# Minibinder mutations at the surface of SdhE

Target, the FAD assembly factor SdhE from Palleronia: MSVDDTTLRRLKMRSMRRGMREMDLILSAWAETRLATLSPEEVATYEAFLNENDQDLYRWISGQEPAPPVYAGLVTDIAAVTKERAESAKSDII

Starting design, a 92-residue minibinder: SEEEIEKLIDQFYLQLIVLFIELNEEKDESDREKIIRKIKELFKEIIEVFKRYNADREIRREFYRILAEAIENSKDEDLRSLLDVISDIFID

Structure prediction before any mutation:
């Protein structure tokens, strides 16, 4: 069973409108490149992740606290994509 | 233009977030000092961009507020002391 476009658009919107500036930037960058590549199981995990408190999300992504095991792989990938996007942003500025 | 400055501010902020993440991951004091120096160099770049584009006081103050919130969220004492050093530049 594939993830439909309506679900992807909804999750993309939730990723971009967090209310915490750090989380807006981090999740926008990640969702732009990774959201459409997720399996239905991975989408369900991401949806649960988005329901968590934004300060908890930031602490996990930044390594201030360990993420719950269910999110460990997701958090690692989000941090990696954020680092990649920051490198690309340097090139656009310079 | 305000759109160009906003885009540059977001790009600088994304770079700062990554440096904060790296700082939280790094436990070796010498390597932490290297990351803090990178943060200071990024602040110098942002200031030169504000000067080049004649960013007005409101834009500088808004960037400072966003940065201060990010540093408070990181809970890093070394970064908090940096805000005291740079506040005059961004506010005035």

The site ran from the target's Arg21, Glu22 and Leu25, past Tyr58 and Ser62, to a C-terminal stretch from Thr82 to Ile93. The binder's helix 1 spanned this surface, while its helix 3 met the target around Met20 to Glu22. All structures and outcomes described here are computed predictions that have not been verified by measurement.

## The binding faces of helices 1 and 3

The first variant changed binder tyrosine 13 to phenylalanine, glutamine 15 to phenylalanine and phenylalanine 20 to tryptophan, and its predicted effect on binding was neutral. Phe13 lost the tyrosine's hydrogen bond to target Glu22. Phe15 extended its contact from target Lys90 to Ala86, Ala89 and Ile93, and Trp20 lay against target Ser62 and Gln64. Gains and losses may have cancelled, and the starting design was kept.

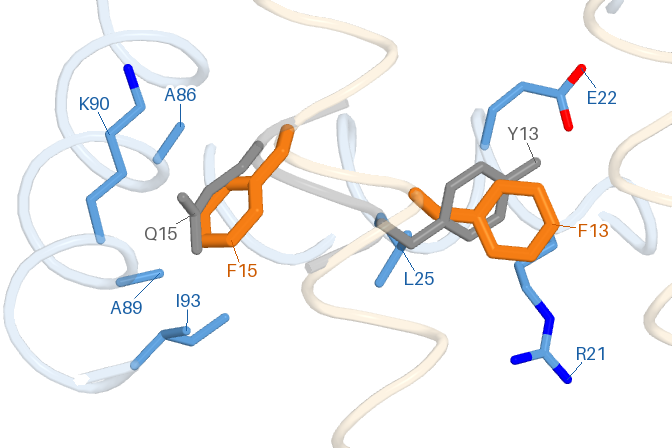
Binder glutamine 15 and tyrosine 13, each to phenylalanine, near target Glu22, Leu25, Lys90 and Ile93, with old side chains gray, new ones orange and target residues blue. Throughout, dashed lines are the polar contacts of just the one model drawn; a bond that most other predictions lack is treated as absent in the text.

Engineered into the starting design, isoleucine 66 to phenylalanine greatly tightened predicted binding. The isoleucine had rested on target Arg21, whereas the ring lay against target Glu22. Binder Glu62 now reached target Arg21, and binder Asn73 formed a hydrogen bond to target Gln64, although binder Tyr13 lost contact with target Glu22. The larger side chain appeared to seat helix 3 more favorably, and it was carried forward.

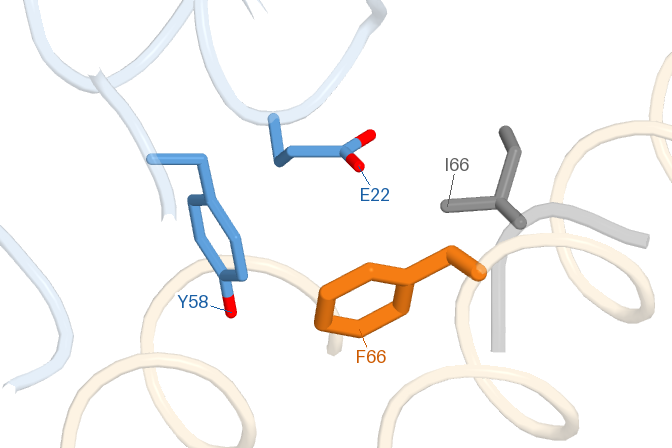
Binder isoleucine 66 to phenylalanine beside target Glu22 and Tyr58, with the old binder laid onto the new pose.

With binder phenylalanine 66 changed to tyrosine, affinity was expected to increase. The ring stayed against target Glu22 and added packing and a hydrogen bond with target Tyr58, while binder Asn24 gained contact with target Gly63. The hydroxyl probably helped by giving the ring a polar anchor. This variant became the best design so far.

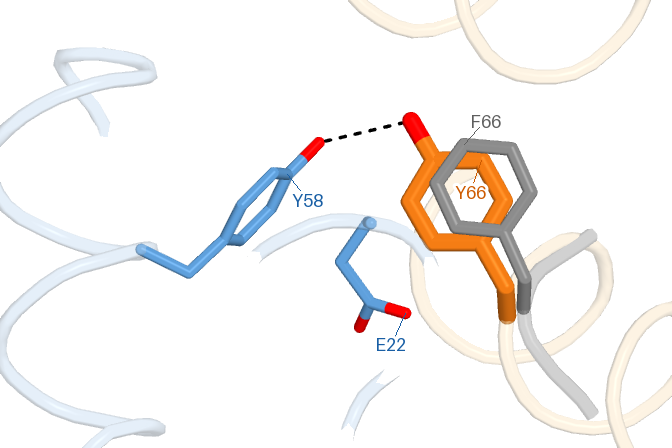
Binder phenylalanine 66 to tyrosine, with target Glu22 and Tyr58.

Leucine 14 to phenylalanine, aspartate 56 to serine and tyrosine 66 to phenylalanine together made the binder inferior, in the model, to the best design so far. Phe14 added contacts with target Leu25 and Ala29, and loop position 56 had no stable target contact in either form. Phe66 gave up the hydrogen bond to target Tyr58. Since this reversed the preceding gain, it was a plausible cause, though the other mutations may have contributed.

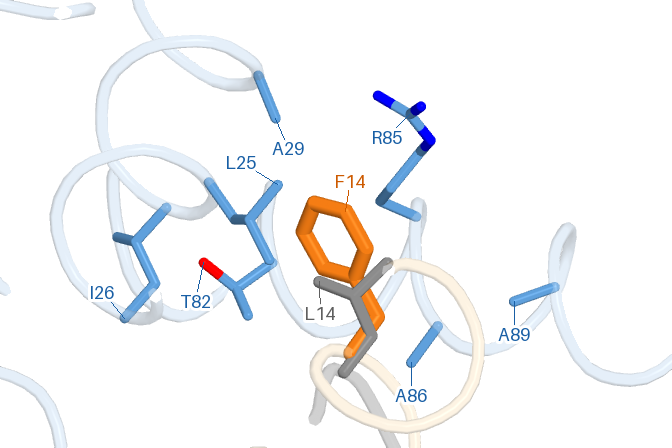
Binder leucine 14 to phenylalanine among target Leu25, Ala29, Arg85 and Ala86.

## Around the target's loops

By the model's reckoning, the variant with leucine 14 to glutamate, asparagine 24 to glutamine and glutamate 62 to lysine was a far weaker binder. Previously, Leu14 had packed against target Arg85 and Ala86, Asn24 had bonded to the backbone of target Ser62, and Glu62 had touched target Arg21. The variant could not be placed reliably on the target, so its contacts were unknown. A charge at a packing position, an overlong amide or repulsion from target Arg21 could each have been responsible.

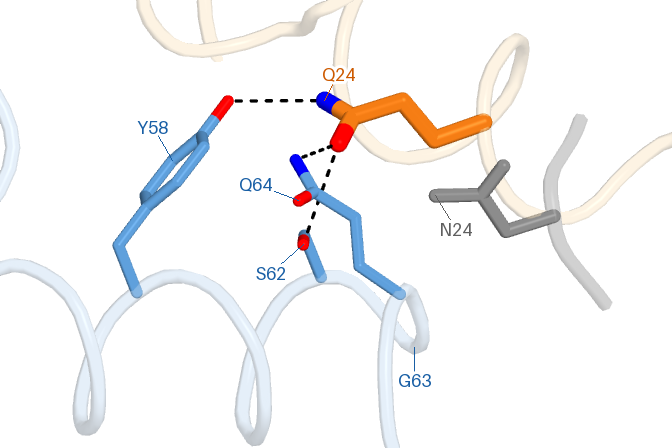
Binder asparagine 24 to glutamine near target Ser62, Gly63 and Gln64.

Within the binder, glutamate 62 to glutamine did not appreciably alter predicted affinity. Gln62 kept the contact with target Arg21 and added a hydrogen bond to the backbone of target Gly19. The negative charge thus seemed dispensable, but the mutation was not adopted.

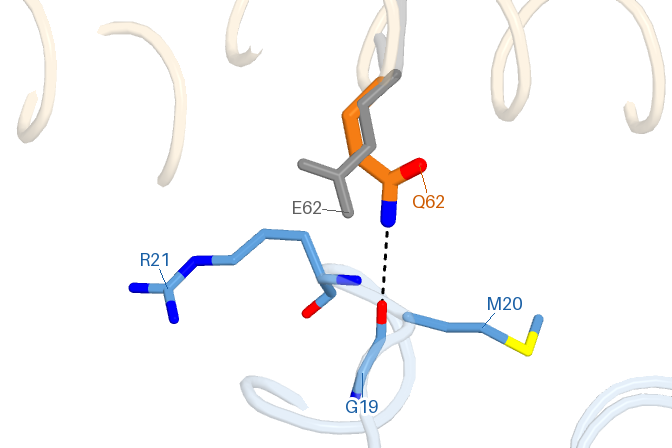
Binder glutamate 62 to glutamine, with target Gly19, Met20 and Arg21.

Binder glutamate 22 to isoleucine was evaluated next, and the prediction was strongly unfavorable. Neither side chain made a lasting contact with the target, so direct contacts did not explain the result. Binder Leu14 lost its packing against target Arg85 and Ala86, and binder Asn24 left target Gly63, suggesting an indirect effect on how helix 1 sat.

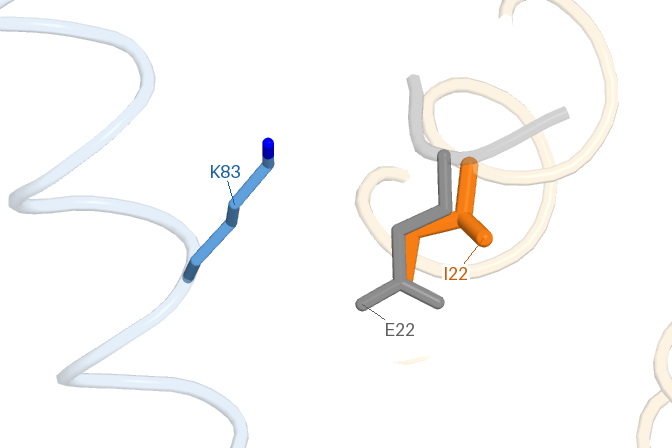
Binder glutamate 22 to isoleucine, shown with target Lys83.

Introduced into the best design so far, asparagine 73 to alanine preserved modelled binding. Alanine still touched target Gln64 but could not form the asparagine's hydrogen bond to it, and binder Glu62 gained a salt bridge with target Arg21. The lost bond was either of little value or compensated, and Asn73 was retained.

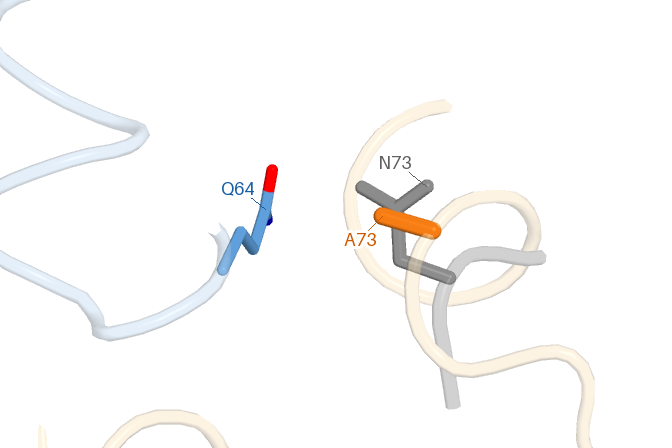
Binder asparagine 73 to alanine beside target Gln64.

On changing binder asparagine 24 to lysine, affinity was predicted to fall sharply. The short amide had bonded to the backbone of target Ser62 and rested on Gly63, whereas lysine lay against target Gln64. Binder Arg65 also lost its salt bridge with target Glu22, and binder Tyr66 lost its hydrogen bond to target Tyr58. Losing the backbone anchor apparently disturbed helix 3 as well.

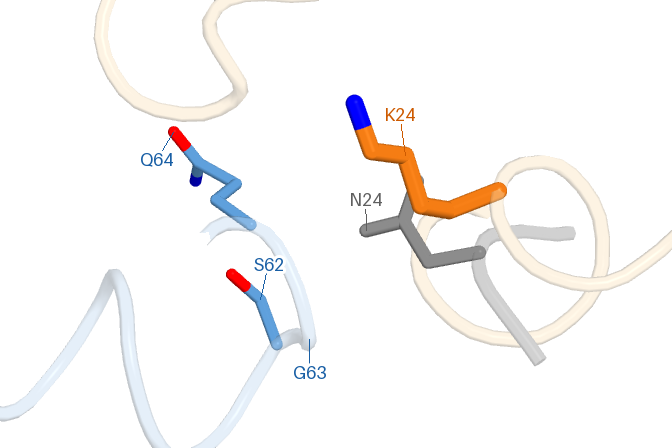
Binder asparagine 24 to lysine at target Ser62, Gly63 and Gln64.

Phenylalanine 20 to leucine left the binder far inferior in computed binding. The ring had only grazed target Ser62, and leucine instead packed against target Tyr58. Despite some new contacts, binder Gln11, Leu14 and Ile17 lost their packing against target Ala89, Arg85 and Glu22, respectively. Because tryptophan had been tolerated in the first variant, a large aromatic residue here may have helped to position the helices.

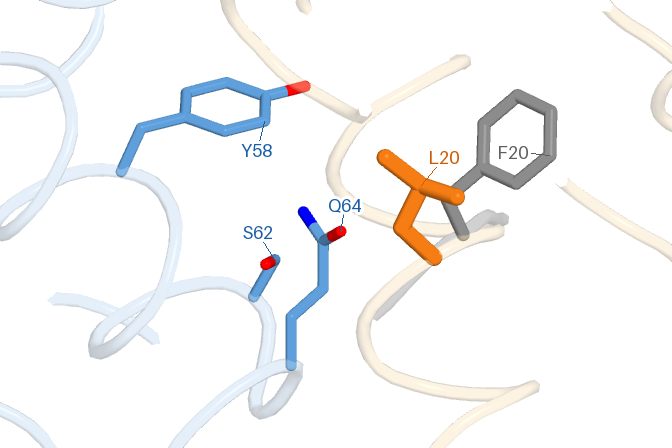
Binder phenylalanine 20 to leucine near target Tyr58, Ser62 and Gln64.

## The C-terminal stretch and the interface edges

The model rated the variant combining glutamine 15 to isoleucine, isoleucine 21 to arginine and alanine 70 to asparagine a stronger binder than the best design so far. Ile15 added target Ala89 to the existing contact with Lys90. Binder Arg21 kept the contact with target Ser62, reached Ala79 and formed a hydrogen bond to the backbone of Ile61. Asn70 bonded to target Tyr58 and Gln64, where alanine had made no stable contact.

These additions seemingly outweighed the loss of binder Glu25's salt bridge with target Lys83 and binder Asn73's hydrogen bond to target Gln64. No single mutation could be credited, and all three were carried forward.

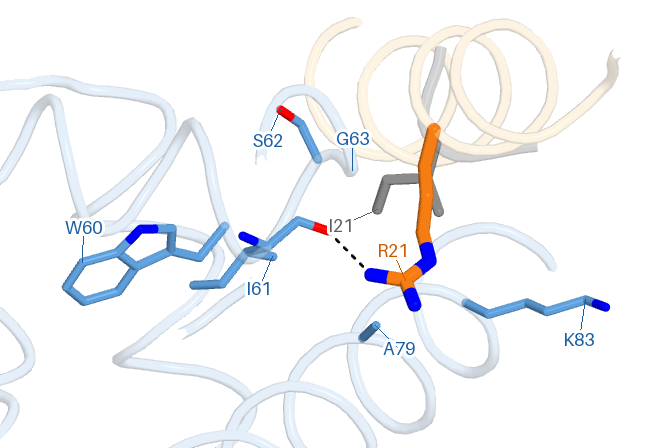
Binder isoleucine 21 to arginine, with target Ile61, Ser62, Ala79 and Lys83.

In this new background, binder asparagine 73 to alanine again left predicted affinity essentially unchanged. Asn73 no longer had a hydrogen bond to lose, and both residues simply rested on target Gln64. The asparagine stayed.

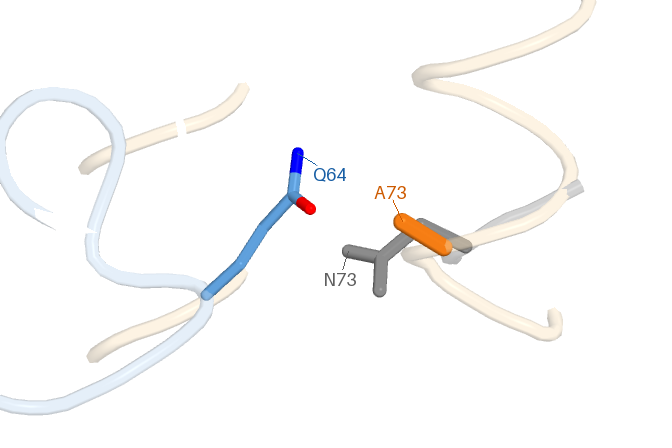
Binder asparagine 73 to alanine next to target Gln64.

Binder leucine 8 to phenylalanine was likewise called neutral by the model. The ring packed against target Ile93, which leucine had scarcely reached. Extra nonpolar contact at this end of the interface seemed to count for little, and the mutation was not kept.

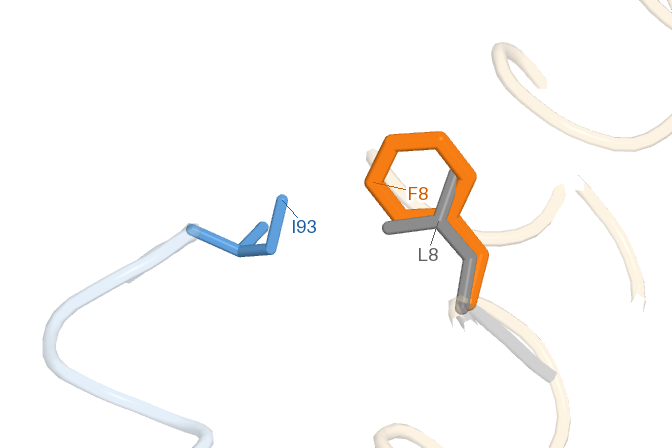
Binder leucine 8 to phenylalanine beside target Ile93.

Built into the best design so far, isoleucine 15 to valine maintained predicted binding. The shorter side chain lost target Ala89 but held Lys90, while binder Leu14 regained target Arg85. The exact size of this residue appeared unimportant, and isoleucine was retained.

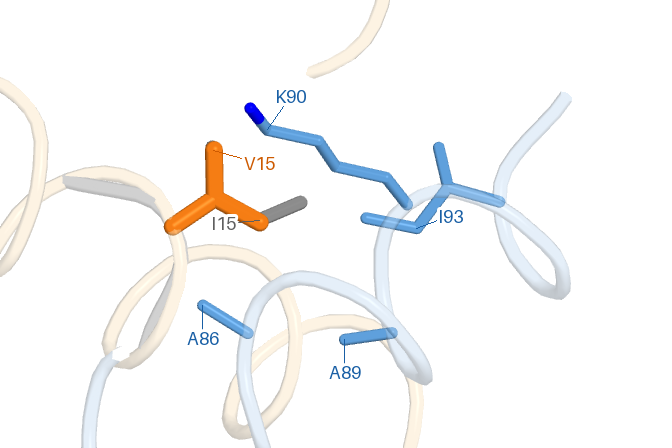
Binder isoleucine 15 to valine near target Ala89 and Lys90.

With binder phenylalanine 12 to leucine, asparagine 24 to glycine and glutamate 45 to phenylalanine, affinity was expected to decrease. Leu12 lost target Ile93, although Phe45 on helix 2 now packed against it. Gly24 lost the contacts with target Ser62 and Gly63, and glycine also tends to destabilize helices. The result was consistent with a need for Asn24, but did not isolate it.

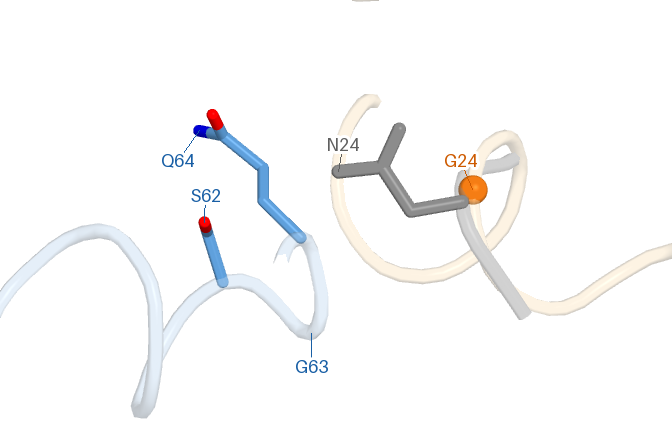
Binder asparagine 24 to glycine at target Ser62, Gly63 and Gln64.

Glutamate 62 to methionine put the binder on par, in predicted terms, with the best design so far. Glutamate had bonded to the backbone of target Arg21 but sat near the like charge of target Glu22. Methionine exchanged both interactions for packing against target Met20 and Arg21, apparently an even trade, and was not adopted.

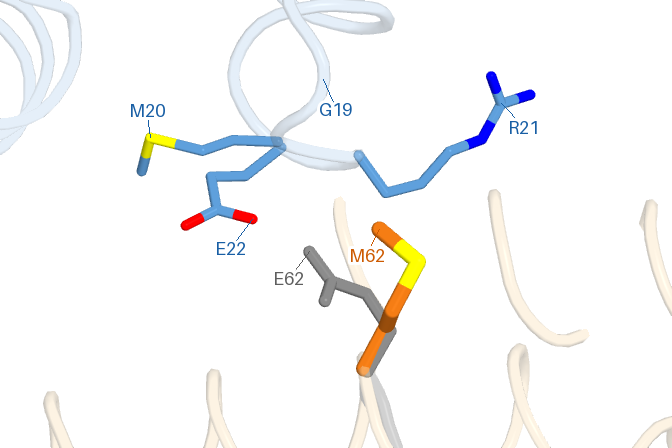
Binder glutamate 62 to methionine, with target Met20, Arg21 and Glu22.

By the model's estimate, the variant with aspartate 10 to leucine, glutamine 11 to phenylalanine and glutamate 45 to leucine was a much weaker binder. Leu10 still touched target Leu25 but lost the salt bridge with target Arg21. Phe11 gained target Lys90 but lost the hydrogen bond to target Asp92, and binder Ile15 left target Ala89 and Lys90. Leu45 made no lasting target contact. Nonpolar packing probably failed to replace the polar pairings, though the individual effects were unresolved.

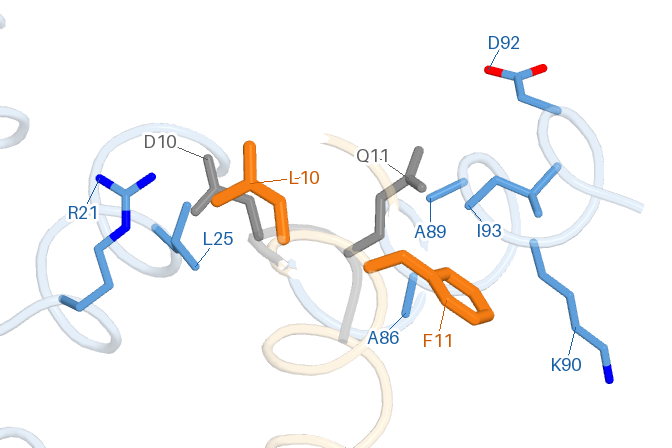
Binder glutamine 11 to phenylalanine and aspartate 10 to leucine, with target Arg21, Leu25, Lys90 and Asp92.

## The whole interface

The best design overall carried glutamine 15 to isoleucine, isoleucine 21 to arginine, isoleucine 66 to tyrosine and alanine 70 to asparagine. It was predicted to bind far better than the starting design, with a confidently modelled interface.

Final sequence: SEEEIEKLIDQFYLILIVLFRELNEEKDESDREKIIRKIKELFKEIIEVFKRYNADREIRREFYRYLAENIENSKDEDLRSLLDVISDIFID

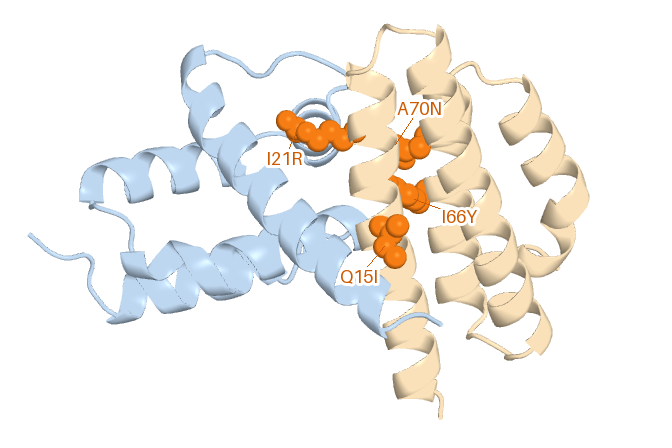
The final complex, with the target pale blue, the binder pale orange and side chains that differ from the start as orange spheres.

The predictions favored an aromatic residue at binder position 66, preferably tyrosine, lying on target Glu22 and bonding to target Tyr58. They also favored the short amide of binder Asn24 against the backbone of target Ser62. Binder Ile15, Arg21 and Asn70 were favored as a group, supplying nonpolar packing, a long donor to the target backbone and an amide reaching target Tyr58 and Gln64.

Along helix 1, Tyr13, Leu14, Ile17 and Val18 provided packing, while Asp10 and Gln11 paired with target Arg21 and Asp92. Binder positions 8, 15, 62 and 73 tolerated the single substitutions tested without predicted gain. The predictions argued against lysine at binder position 24 and, less directly, against replacing the polar pair at 10 and 11 with nonpolar residues. They also disfavored leucine for binder Phe20 and isoleucine for binder Glu22, even though both original residues made little or no direct contact with the target.